The starting design is a 65-residue helical minibinder set against lactoylglutathione lyase from Bacteroidota.

Target sequence: METVEFILYVSDQVLSTEFYEKLFNLTPSLNVPGMTEFNLSETVKLGLMPESGISNILCPVMPHPKIAHGIPRCELYLKLTNPADYLERGIQLGGKNISELQARDWGDIVGYIADLDGHVIAFAGNSNS

Starting design: QSREEKIDQGRANLAKLFAQQKPSKQHIERVMAFHFGRFDPEDYEEVEAIFRATIAELEAERAAQ

In silico complex, binder last:
């Protein structure tokens, strides 16, 4: 496996692109109507695809992604040096505050937001760092 | 927005895709899927032929650089 790309289906590609640009302080590696892509690392990419585009591939076998707006089915779990800064930025950018940073039973300090479409993002750090 | 304007926008956005990097087949198909949603399914065969011809032109231009 050379690369992993997590592709989020979004209702407004322009707004979500701005959200993630500012959240991560990154410029997309690709950004055209129909697809935005960020390099999170050398081997991990984050993609943003409008719901209206992906529905042409998945429907009618799968329901239109818009009906899942706000329904948590997965999360983006990000292990970061400064998770508090990212959590605060995400909330200021219009993300929903789900849970503040706190120690979790598995040993990380983790806070959670939902993005503009309800995609869950976990900002995690090590308790010893 | 007219049918011709939607086709022109799709061709322009394909050119924008090729200008940013050498696109993978995945990138091309996702951009195509977005633009097809702007047409009725009865137009898909004709619109696909137009966009595939545009892609071939862009690939040829890139290979000549």
């Amino acid at each position: 496996m050379e690369t992993v790309e997590f592709i989020l289906y979004v209702s407004d590609q322009v707004l979500s692109t701005e959200f993630y640009e500012k959240l991560f302080n990154l410029t997309p590696s690709l950004n055209v109507p129909g697809m935005t892509e960020f390099n999170l690392s050398e081997t991990v990419k984050l993609g943003l695809m409008p719901e209206s585009g992906i529905s042409n591939i998945l429907c009618p076998v799968m329901p239109h992604p818009k009906i899942a707006h706000g329904i948590p089915r997965c999360e983006l779990y990000l292990k970061l040096t400064n998770p508090a800064d990212y959590l605060e930025r995400g909330i200021q950018l219009g993300g929903k505050n789900i849970s503040e940073l706190q120690a979790r039973d598995w040993g990380d300090i983790v806070g959670y937001i939902a993005d503009l479409d309800g995609h869950v993002i976990a900002f995690a750090g090590n308790s010893n760092s | 927005q007219s049918r011709e304007e939607k086709i022109d926008q799709g061709r322009a956005n394909l050119a924008k895709l090729f200008a940013q990097q050498k696109p993978s087949k995945q990138h091309i198909e996702r951009v195509m899927a977005f633009h097809f949603g702007r047409f009725d399914p009865e137009d898909y065969e004709e619109v696909e032929a137009i966009f595939r011809a545009t892609i071939a032109e862009l690939e040829a231009e890139r290979a000549a650089q």

The binder's first helix and following loop lie along target residues Ser29 to Pro33. Its second helix reaches target Met35, Glu37 and Met49 and the helix around target Gly53. All structures and outcomes here are computed, and none has been tested experimentally.

Binder Lys16 rests on target Val32, and binder Gln20 packs against target Asn31 and hydrogen-bonds to its backbone. Do K16N and Q20F sacrifice binding strength?

Prediction: Yes, severely, and no reliable pose emerges. Phenylalanine cannot make the side-chain hydrogen bond and asparagine offers valine little nonpolar surface, so either could be responsible.

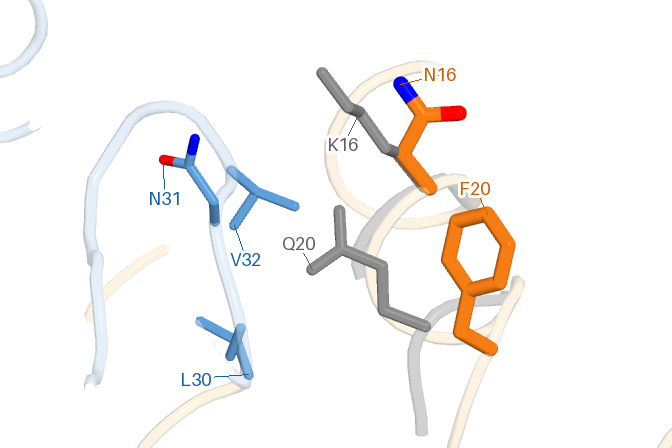
K16N and Q20F overlaid on the earlier pose near target Leu30, Asn31 and Val32, with old side chains gray, new ones orange and target residues blue. Throughout, dashed lines are the polar contacts of just the one model drawn; a bond that most other predictions lack is treated as absent in the text.

Binder Phe34 lies against target Pro33, Gly34, Pro50 and Gly53, while binder His35 grazes Pro33. Do F34E and H35Q help, hurt or make no difference?

Prediction: They help, and both are carried forward. Glu34 keeps most of the packing and hydrogen-bonds to target Ser52 and the Gly53 backbone, while Gln35 bonds to the Pro33 backbone. Polar partners probably suit these exposed groups, though neither substitution can be credited alone.

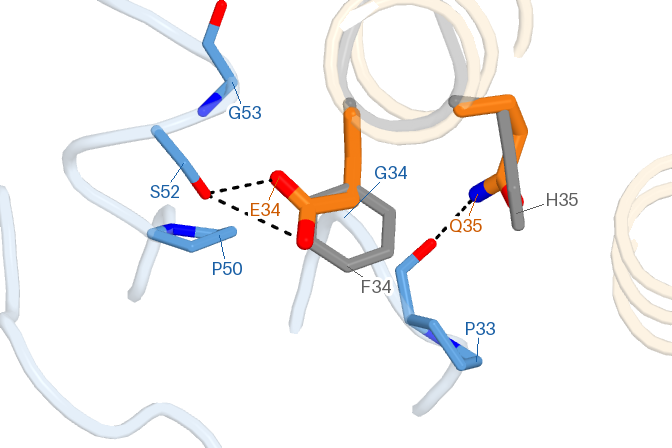
F34E and H35Q beside target Pro33, Gly34, Pro50, Ser52 and Gly53.

Binder His27 touches target Leu30 and hydrogen-bonds to Glu37, and binder Arg30 lies on target Met35 and Met49. Do H27W and R30V strengthen or weaken binding?

Prediction: They weaken it greatly, leaving the pose uncertain. Tryptophan may crowd its site, or valine may fall short of the methionines.

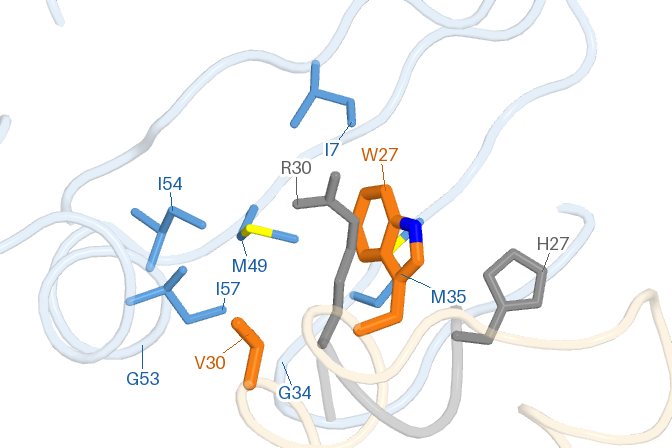
H27W and R30V, with target residues including Met35 and Met49.

Binder Tyr44, in the third helix, just brushes target Asn56. Would the Y44F mutant be preferred over the best design so far?

Prediction: No, they fare about equally. Phe44 makes no lasting target contact, suggesting that the hydroxyl contributes little in this design.

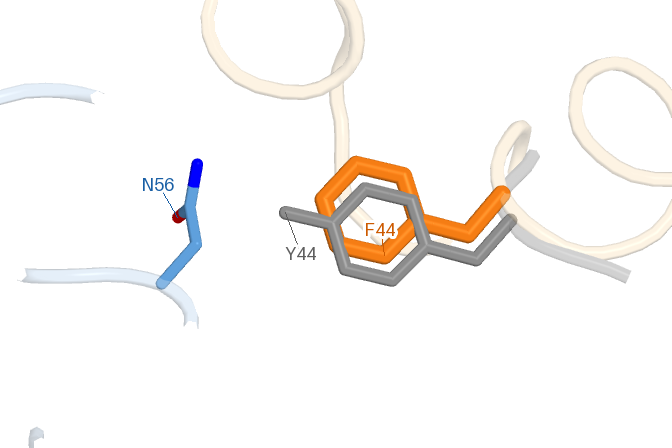
Y44F near target Asn56.

Binder Gln26, in the second helix, skims target Glu5 and Ile7. Is Q26Y expected to enhance or reduce affinity?

Prediction: It reduces it. Tyr26 gains a hydrogen bond to target Glu5, and binder His27 now packs against target Glu37, so the contacts do not explain the decline.

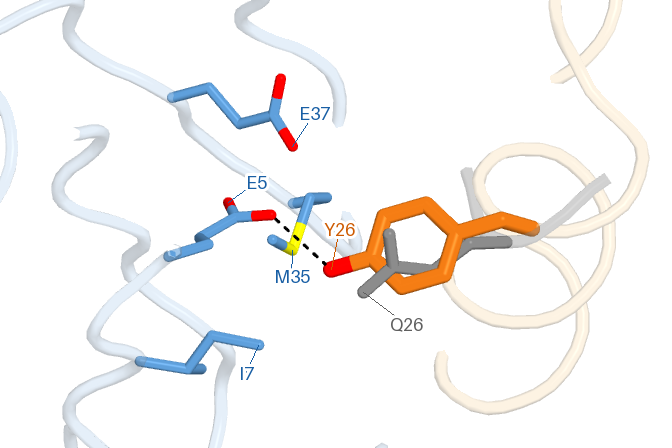
Q26Y with target Glu5, Ile7, Met35 and Glu37.

Binder Gly37 makes only glancing contact with target Asn56. Does G37S cost binding strength?

Prediction: No, strength improves, and this becomes the best design so far. Ser37 settles against target Ser52, binder Tyr44 hydrogen-bonds to target Asn56, and binder Gln20 packs against target Asn31. Serine may fill a small gap while steadying the helix.

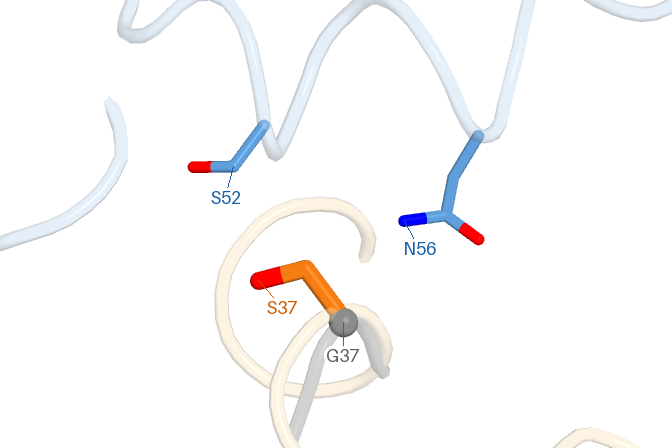
G37S beside target Ser52 and Asn56.

Binder Gln20 touches target Leu30 and Asn31, bonding to the latter's backbone, and binder Arg30 covers target Met35 and Met49. Are Q20W and R30I helpful, harmful or neutral?

Prediction: Very harmful, with no dependable pose. The change could cost both glutamine's hydrogen bond and arginine's reach, and the two effects cannot be separated.

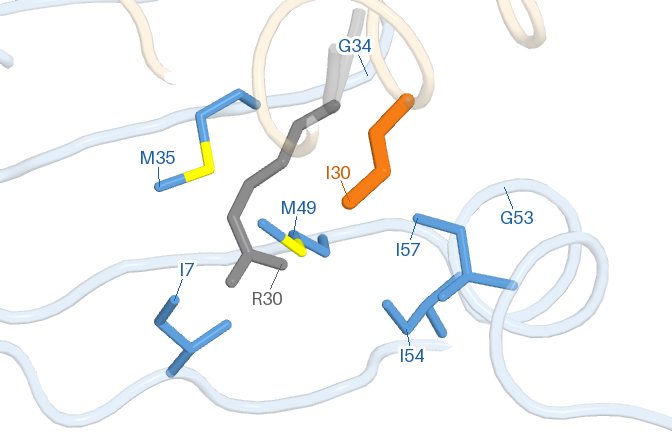
R30I among target residues including Met35, Met49 and Ile54.

Binder Phe36 lightly touches target Asn56, and binder Ser37 sits against target Ser52. Is the F36L and S37R mutant predicted to bind more or less strongly?

Prediction: Much less strongly, and its placement is uncertain. Arginine may be too large for serine's spot, although this pair alone cannot show that.

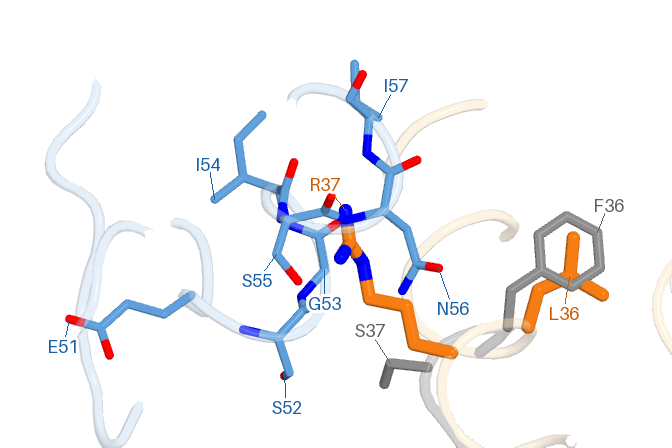
F36L and S37R overlaid on the earlier pose beside target Glu51 to Ile57.

Binder Ser37 still rests on target Ser52. Would the S37D mutant engage the target better than the best design so far?

Prediction: No, far worse, and it finds no convincing pose. With aspartate and the arginine mutant both faring poorly, this site probably needs something small and uncharged.

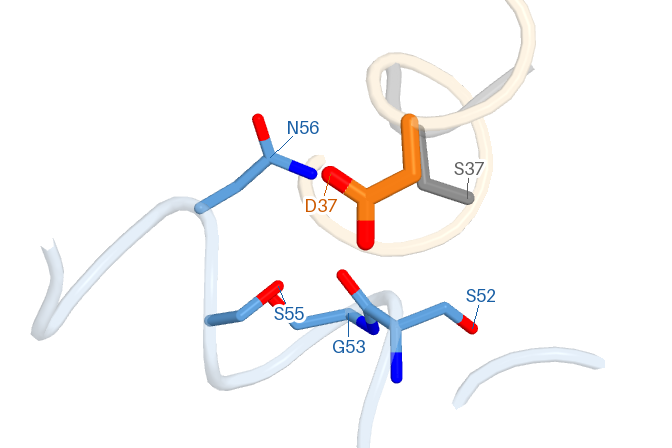
S37D overlaid on the earlier pose near target Ser52, Gly53, Ser55 and Asn56.

Binder Lys16 contacts target Val32, while binder His27 meets target Leu30 and hydrogen-bonds to Glu37. Are K16L and H27Q expected to raise or lower affinity?

Prediction: They raise it, and both are kept. Leu16 and Gln27 retain their predecessors' partners, so the contacts do not reveal which matters. Leucine may be a better nonpolar match for valine, or flexible glutamine may meet the glutamate more easily.

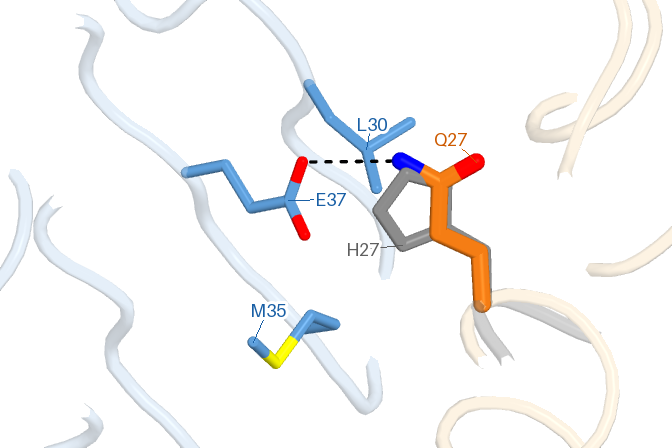
H27Q with target Leu30, Met35 and Glu37.

Binder Gln27 packs against target Leu30 and bonds to Glu37, and binder Glu34 lies by target Pro33, Gly34 and Pro50, bonding to Ser52 and Gly53. Do Q27E and E34I give up binding strength?

Prediction: Yes, a great deal, and no trustworthy pose remains. Glu27 could repel target Glu37, and isoleucine cannot supply the hydrogen bonds at position 34. Either might account for it.

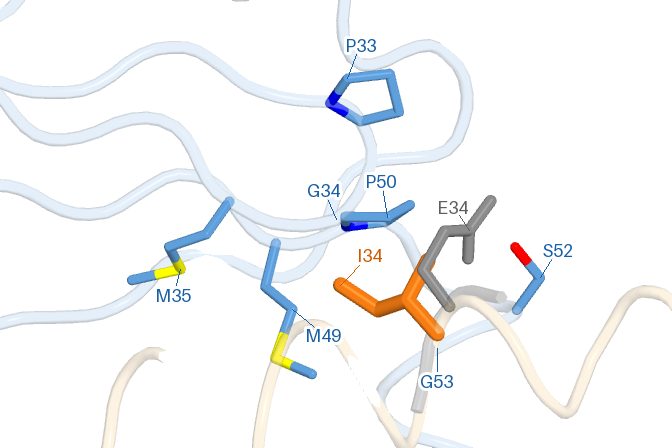
E34I overlaid on the earlier pose among target residues including Pro33, Pro50, Ser52 and Gly53.

Binder Arg30 stretches over target Met35 and Met49. Does R30Q help, hurt or leave things unchanged?

Prediction: It hurts badly. Gln30 still touches both methionines, and although binder Gln20 stops packing against target Asn31, the contacts hardly explain so large a drop. Arginine's length or positive charge may be what counts.

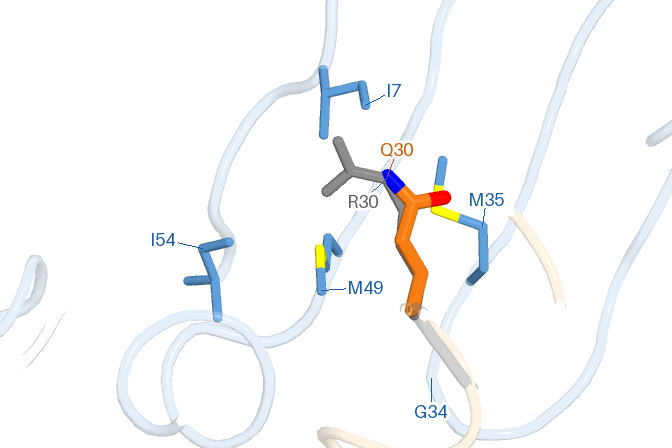
R30Q with target Ile7, Gly34, Met35, Met49 and Ile54.

Binder Gln26 has only faint contact with target Glu5 and Ile7. Is Q26N predicted to strengthen or weaken binding?

Prediction: Neither, as binding stays about the same. The shorter Asn26 has no persistent target contact. This position seems to contribute little, though it tolerates a small amide better than tyrosine.

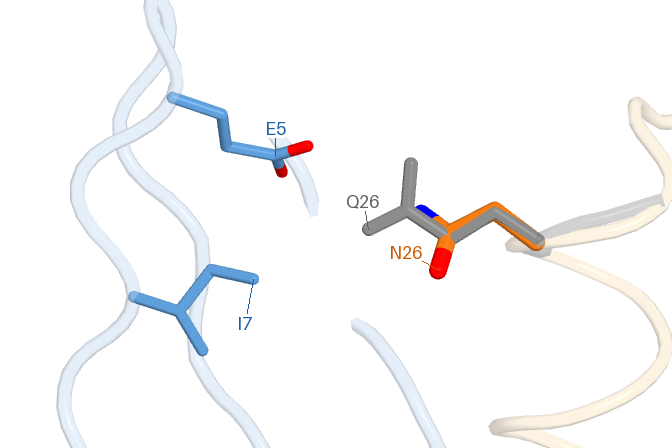
Q26N near target Glu5 and Ile7.

Binder Phe36 sits at the fringe of target Asn56. Would F36L alone be preferred over the best design so far?

Prediction: No, neither has the edge. Leu36 also just grazes target Asn56, and binder Tyr44 now packs there, while binder Gln20 and Glu34 lose packing against target Asn31 and Pro33, respectively. This points to S37R as the likely problem in the earlier pair.

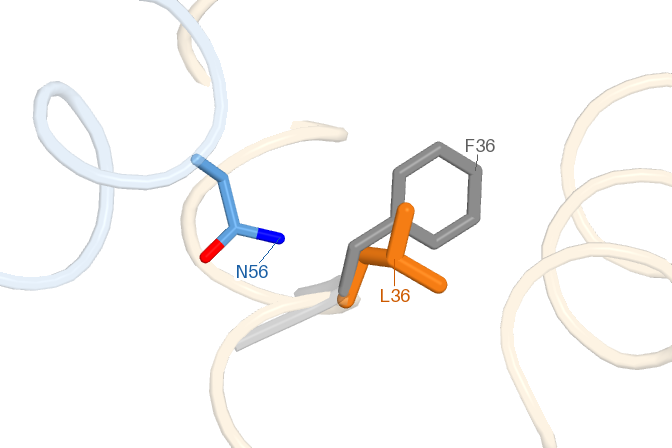
F36L near target Asn56.

Binder Leu17, in the first helix, spans target Leu30 and Val32. Is L17I expected to enhance or reduce affinity?

Prediction: It reduces it. Ile17 keeps target Val32 but loses Leu30, and binder Gln20 no longer packs against target Asn31. Branching nearer the backbone probably keeps isoleucine from bridging the patch.

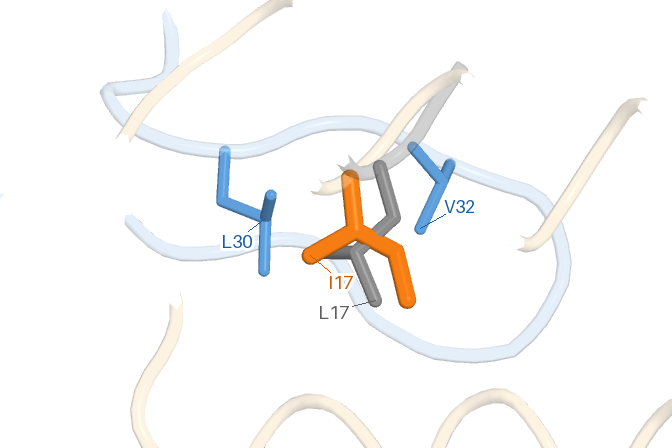
L17I beside target Leu30 and Val32.

Binder Gln21, in the loop, hydrogen-bonds to the backbone of target Ser29 and touches Leu30, while binder Arg30 rests on target Met35 and Met49. Do Q21L and R30M sacrifice binding strength?

Prediction: Yes, heavily, and the pose cannot be assigned with confidence. Leucine removes a hydrogen-bonding side chain, and methionine is long but lacks arginine's charge. Either loss could be the cause.

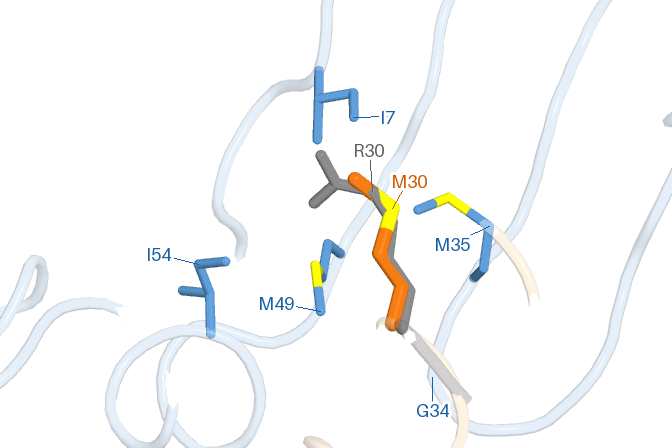
R30M with target Ile7, Gly34, Met35, Met49 and Ile54.

The best design overall carries K16L, H27Q, F34E, H35Q and G37S. It is predicted to bind far better than the start, with a confidently modelled interface.

Final design: QSREEKIDQGRANLALLFAQQKPSKQQIERVMAEQFSRFDPEDYEEVEAIFRATIAELEAERAAQ

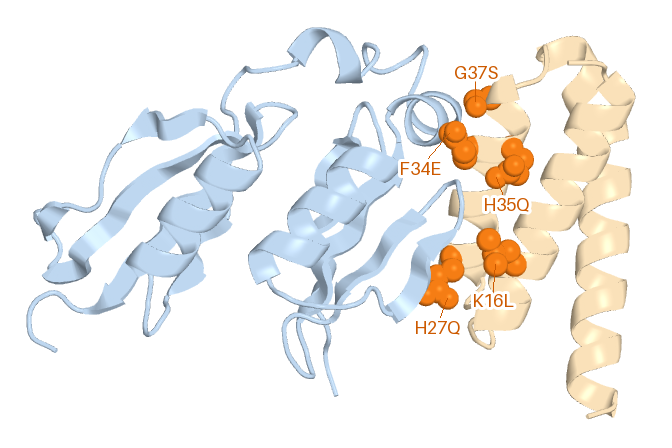
The final complex, with the target pale blue, the binder pale orange and side chains that differ from the start as orange spheres.

What does this target want from a binder? The predictions favor nonpolar cover for target Leu30 and Val32, with leucine at binder position 17 and probably at 16. They favor keeping binder Gln20 and Gln21 bonded to the target backbone, and an uncharged hydrogen-bond donor, Gln27, facing target Glu37. Binder Arg30 belongs over target Met35 and Met49, since every mutant lacking it fares far worse, though only R30Q isolates the position.

Around target Pro33, Ser52 and Gly53, they favor the polar binder pair Glu34 and Gln35, along with a small serine at 37. Binder positions 26, 36 and 44 tolerate conservative substitutions without gain. The predictions argue against charged or bulky residues at 37, isoleucine at 17 and tyrosine at 26, and, less certainly because those substitutions come in pairs, against hydrophobic replacements for the interface's hydrogen-bonding side chains.